Client: Tellurium resistance protein TerD from Deinococcus offers a surface of strands and loops where greasy side chains lie among charges and exposed backbone. How does a helical minibinder cover the greasy parts while satisfying the polar ones?

The target, possibly a single domain: MTPGANVPLTAERPGLSLVRIGLGWNFPEGTVPFDLDASALLVQPNGKLRGDEELVFYNNPSDPALSVHYGGDNTDGAGEGDDERLTVRLDRVPAEISKVVICATIHDAEDKHFGLVDGAYIRLQNLEDGEELARFELQRDFDEVTAMLFGELYRHNGAWKFRALGMGFKGGLEAVVTNFGVQVS

The starting binder: SESLRRLAKALFNFFRRVLSRYGNDRFYNSFERFFEFFEKSGDFTKDDLIFLLDFFEDFLRRLRRR

Consultant: We can examine that mutant by mutant, comparing each with the working design, the best so far. All structures and binding effects here are model predictions, and experiments might disagree.

Client: What about I50F, D58E and R61S, in the binder's third helix? I50 lies against target L18, L127 and E128, D58 bonds to target H69 and R85, and R61 reaches target D73 and D76.

Consultant: The mutant ranks lower. It has no reliable placement on the target, so contacts cannot explain why.

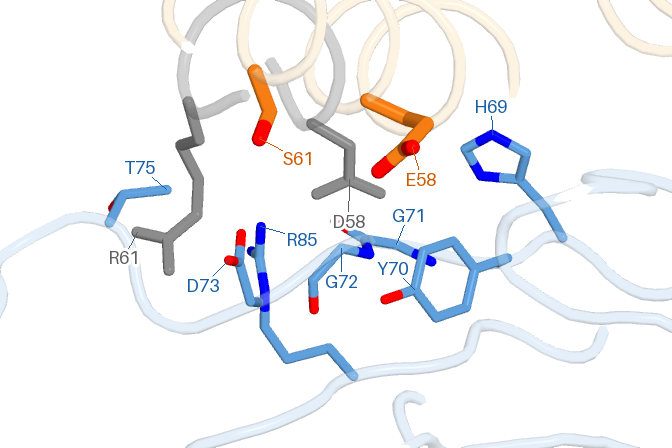
D58E and R61S near target H69, D73 and R85, with old side chains gray, new ones orange and target residues blue. Dashes in these pictures mark polar contacts in a single prediction; the text goes by what most predictions agree on, which may be fewer bonds.

Client: And D58S alone, giving up that aspartate's bonds?

Consultant: This is predicted to be helpful and enters the working design. Serine still rests on target G71, suggesting that a small side chain suits this spot beside the strand.

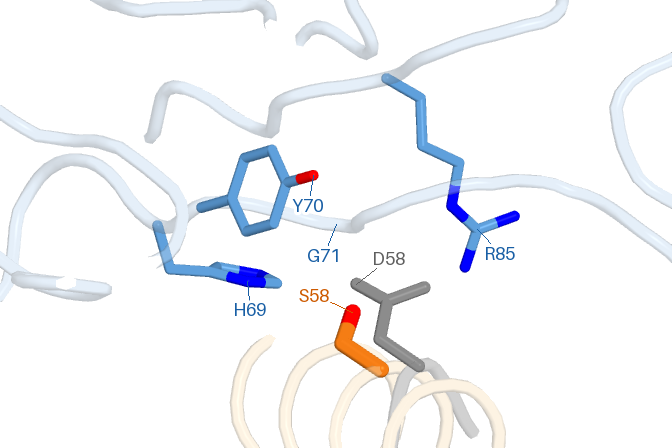
D58S beside target H69, G71 and R85.

Client: Next come S30V and D47I. S30, in helix two, grazes target P61 and S62; D47 touches target L18 near acidic E128.

Consultant: Together they rank higher, and both stay. V30 settles onto P61 and S62, while I47 meets target L18, R89 and E128. Better nonpolar packing and less charge repulsion could each contribute.

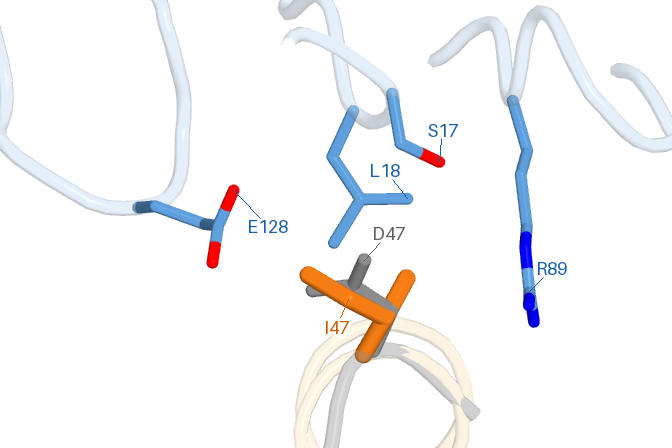
D47I among target L18, R89 and E128.

Client: R26Q with D54A? R26 contacts target N59 and P61. D54 forms a salt bridge with target R20 and hydrogen bonds with H69 and T87.

Consultant: The pair is predicted to be very harmful. Q26 retains N59, but A54 loses the whole polar network, which is the likelier cause.

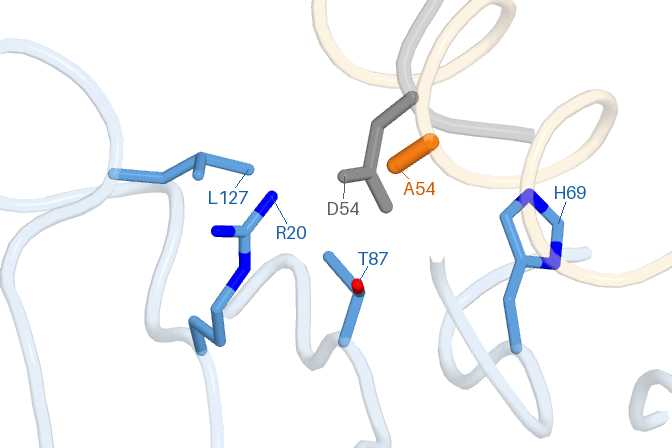
D54A facing target R20, H69 and T87.

Client: Consider F27Y, R33Q and D48S. On the target, F27 touches P61 and Y70, R33 bonds to the D63 and P64 backbone, and D48 pairs with R89.

Consultant: That mutant ranks far lower. Y27 and Q33 hardly reach the target, and S48 offers R89 only a hydrogen bond. The lost charge pairing may matter, though nothing isolates it.

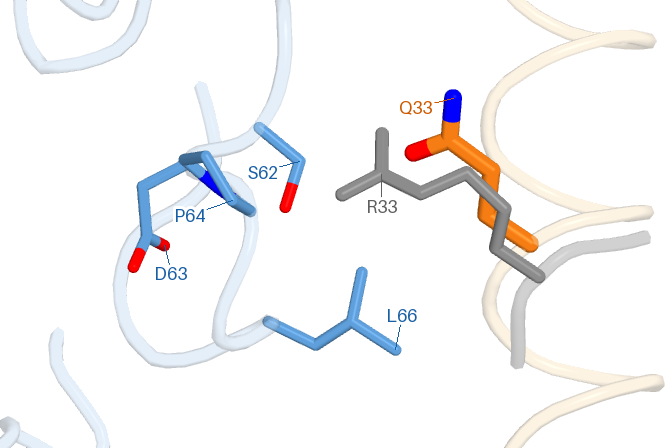
R33Q by target D63, P64 and L66.

Client: What of D54N and R65K? D54 holds its network, and R65 pairs with target D73.

Consultant: The ranking falls much lower. K65 preserves its salt bridge. N54 hydrogen-bonds to target R20 and T87 but loses H69 and the salt bridge, so this site probably wants a charged carboxylate.

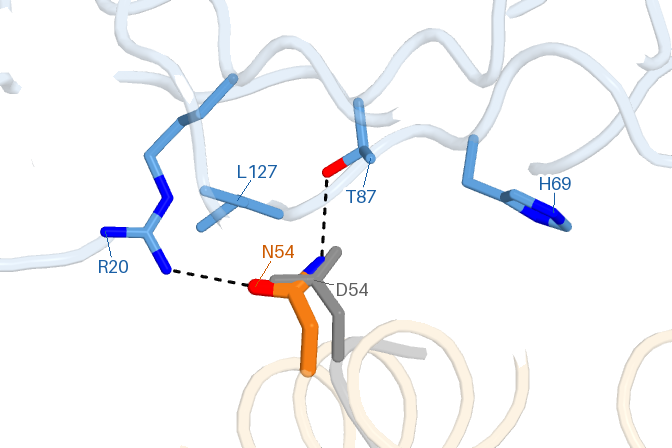
D54N with target R20, H69 and T87.

Client: Take S3R, F27Y, F51Y and R65K. S3, in helix one, has no lasting contact. F27 lies on target P61 and Y70, F51 on a patch including L18, H69 and T87, and R65 on D73.

Consultant: The set is predicted to be helpful and is carried forward. R3 stays unengaged, Y27 keeps P61, and K65 touches D73. Y51 retains most of its packing and adds hydrogen bonds to target H69 and the backbone of L66, S67 and V68. Its hydroxyl is a plausible contributor, although the mutations share credit.

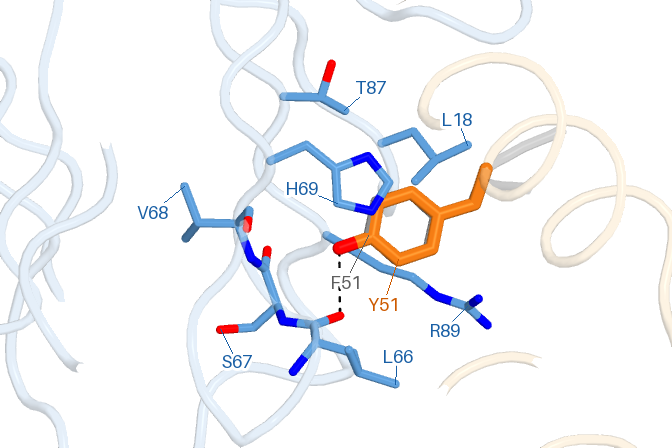
F51Y near target L66, S67, V68 and H69.

Client: D48S and E57S? These acids pair with target R89 and R85, respectively.

Consultant: They rank far lower. S48 hydrogen-bonds to R89, while S57 makes no lasting contact. Those arginines seem to want acidic partners.

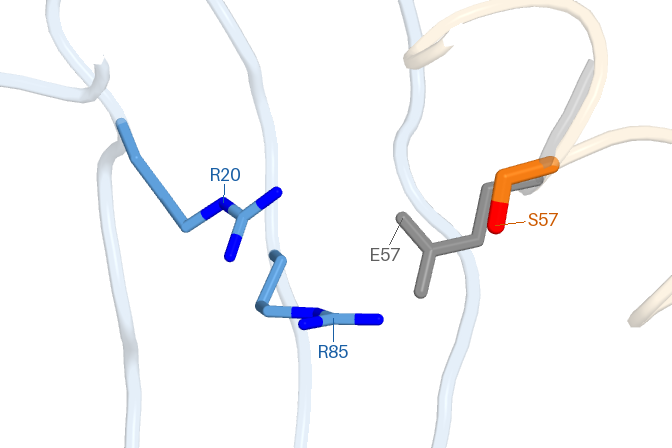
E57S near target R20 and R85.

Client: How about I47Y with Y51F? I47 touches target L18, R89 and E128, and Y51 bonds to H69 and nearby backbone.

Consultant: The combination is predicted to be harmful. Y47 shifts to target S17 and L18, and F51 packs without hydrogen bonding. Either change could be responsible.

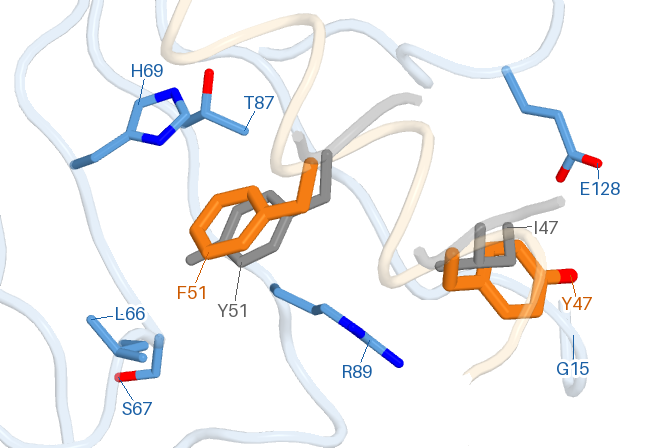
Y51F and I47Y around target L66, H69, R89 and E128.

Client: Then Y27K, D54S, F55N and R61V? On the target, Y27 covers P61, D54 engages R20, H69 and T87, F55 leans on H69, and R61 bonds to the G71 and D73 backbone.

Consultant: This ranks far lower, with no dependable bound arrangement. That fits the other D54 replacements, but the cause is unresolved.

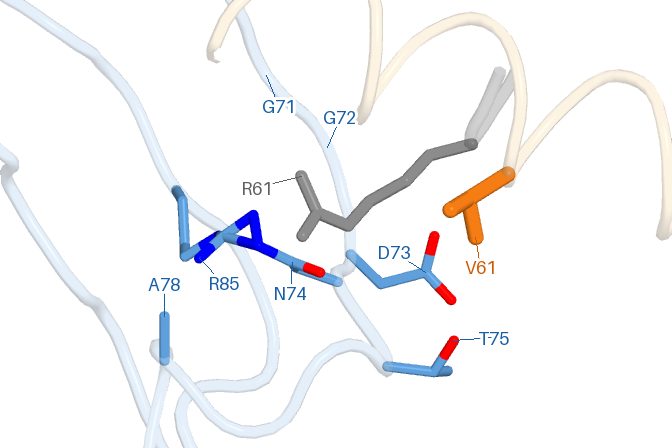
R61V by target G71, D73 and R85.

Client: F31Y, F37E, I47V and R62V? F31 has no lasting contact, F37 touches target R92, I47 sits by target L18, R89 and E128, and R62 bonds to target Y58's backbone.

Consultant: They are predicted to be harmless, ranking about level, and are not kept. Y31 remains unengaged, E37 pairs with R92, V47 retains only L18, and V62 meets target Y70. Gains and losses may cancel.

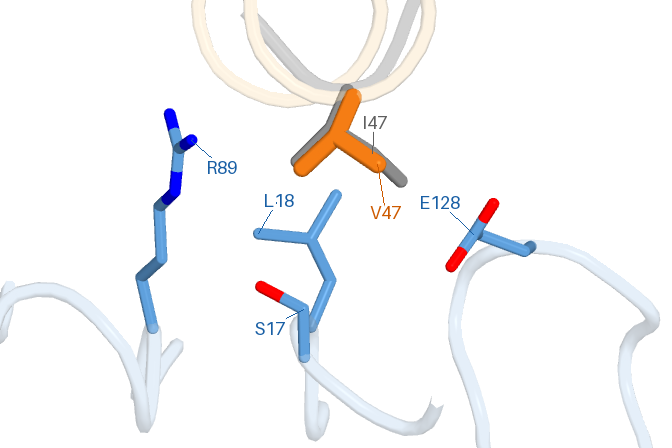
I47V near target L18, R89 and E128.

Client: What happens with R33A, F34R and K40R? R33 bonds to the target's D63 and P64 backbone, F34 rests on target L66, and K40 has no steady partner.

Consultant: The prediction is that they are very harmful. A33 touches L66, R34 bonds to target S62 and H69, and R40 stays free. Binder S58 and R61 lose backbone bonds, perhaps reflecting a disturbed fit.

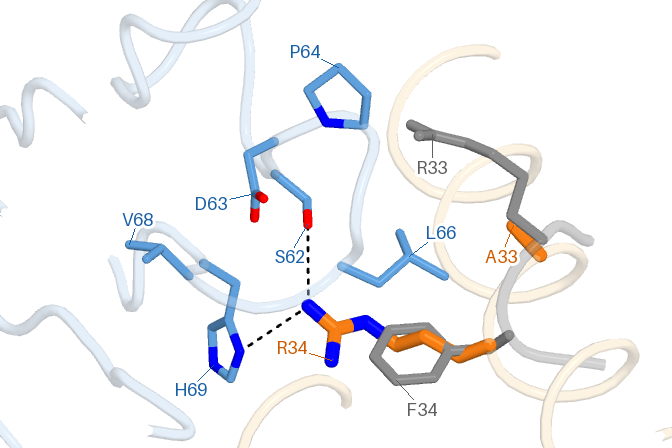
F34R and R33A around target S62, D63, L66 and H69.

Client: Y27F, Y51F and R62L? Y27 covers target P61, Y51 bonds around target L66 to H69, and R62 holds target Y58's backbone.

Consultant: Their ranking is lower. F27 keeps P61, L62 touches target Y70 and G72, and F51 again lacks hydrogen bonds. This supports a role for the Y51 hydroxyl without isolating it.

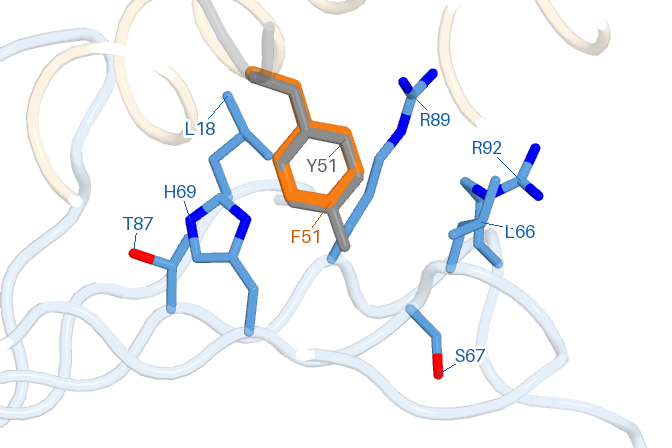
Y51F amid target L18, L66, H69 and T87.

Client: And R33A by itself, removing the bonds to target D63 and P64?

Consultant: It is predicted to be harmless, though it is not adopted. Alanine still touches target L66. Those bonds appear dispensable, so their loss alone doesn't explain the earlier drops.

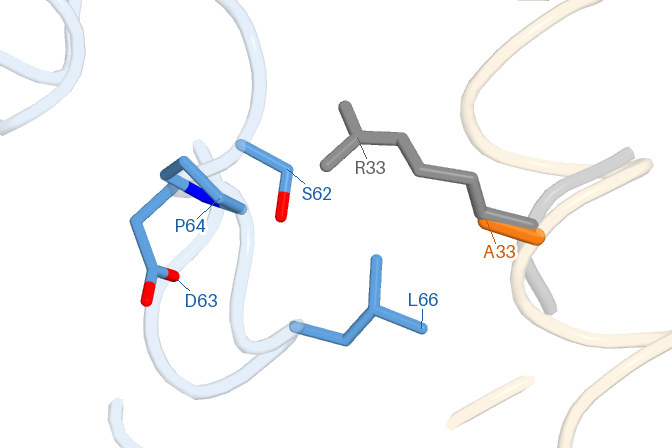
R33A beside target D63, P64 and L66.

Client: R26H, S58F and K65R? On the target, R26 contacts N59 and P61, S58 bonds to Y70's backbone beside G71, and K65 touches D73.

Consultant: This mutant ranks much lower. H26 keeps the same partners and R65 pairs with D73. F58 spreads over target P61, Y70 and G71 but loses the backbone bond; its bulk may spoil the close approach.

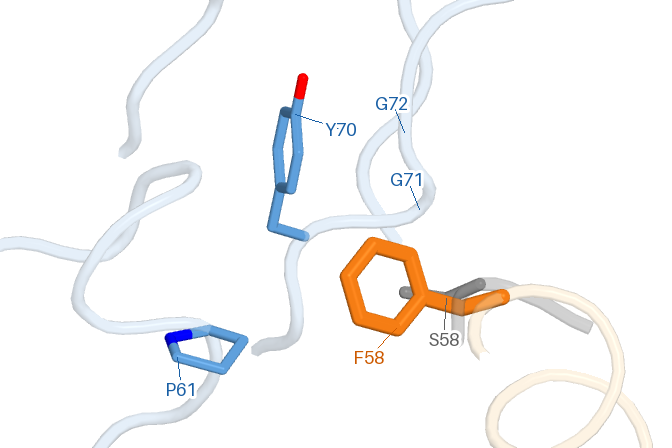
S58F against target P61, Y70 and G71.

Client: R33K, F34W and R62I? R33 bonds to target D63 and P64, F34 touches target L66, and R62 bonds to target Y58.

Consultant: They are predicted to be harmful. K33 only skims L66, W34 reaches target S62 and H69, and I62 meets target Y70. Binder R26, I47 and Y51 lose contacts, so the larger ring may disturb the fit.

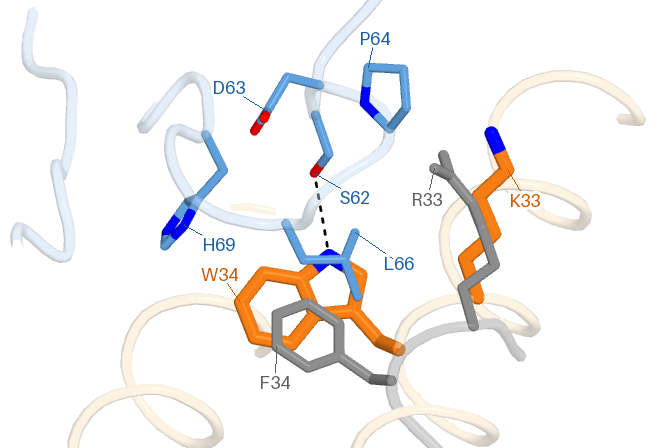
R33K and F34W near target S62, L66 and H69.

Client: What about R26A, F34R and F37E? The old residues touch target N59 and P61, L66, and R92, respectively.

Consultant: These rank higher and are kept. A26 touches P61, E37 forms a salt bridge with R92, and binder Y27 gains packing and a backbone bond with target Y70. R34 now rests on L66, so its effect seems to depend on its neighbors. Tighter packing and charge pairing may both help.

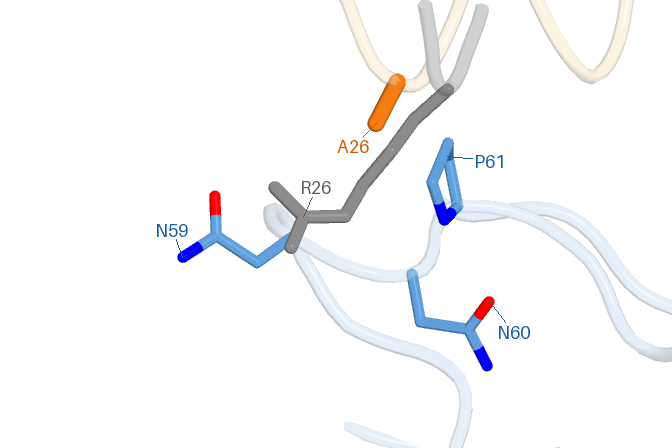
R26A by target N59 and P61.

Client: Which design comes out best?

Consultant: That mutant, which ranks far higher than the start and has a confidently predicted interface. It carries S3R, R26A, F27Y, S30V, F34R, F37E, D47I, F51Y, D58S, and R65K.

Its sequence is: SERLRRLAKALFNFFRRVLSRYGNDAYYNVFERRFEEFEKSGDFTKIDLIYLLDFFESFLRRLRKR

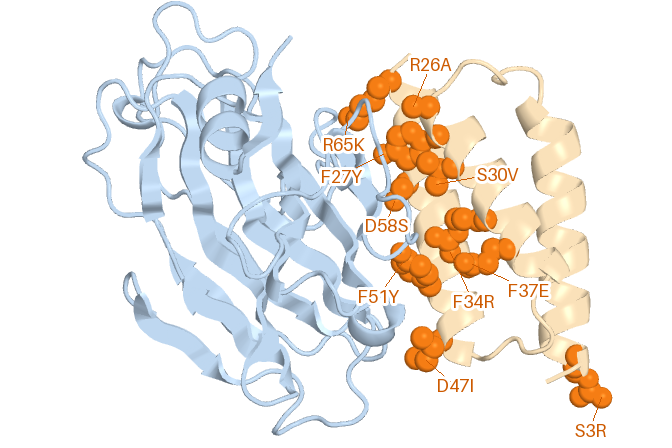
The final complex, with the target pale blue, the binder pale orange and side chains that differ from the start as orange spheres.

Client: So what does this target want from a binder?

Consultant: The predictions favor a third helix with aspartate at 54, facing target R20, H69 and T87, and tyrosine at 51, combining packing with backbone hydrogen bonding. They favor acids at 48 and 57 for target R89 and R85, isoleucines at 47 and 50 over target L18, and a small serine at 58. R61 bonds to target backbone, though it is never changed alone.

In helix two, the favored design covers target P61 with A26, Y27 and V30 and offers E37 to target R92, while position 33 tolerates alanine. The predictions argue against neutralizing D54, removing the acids at 48 and 57 together, dropping the Y51 hydroxyl or enlarging residue 58, though most of that evidence comes from combined mutations.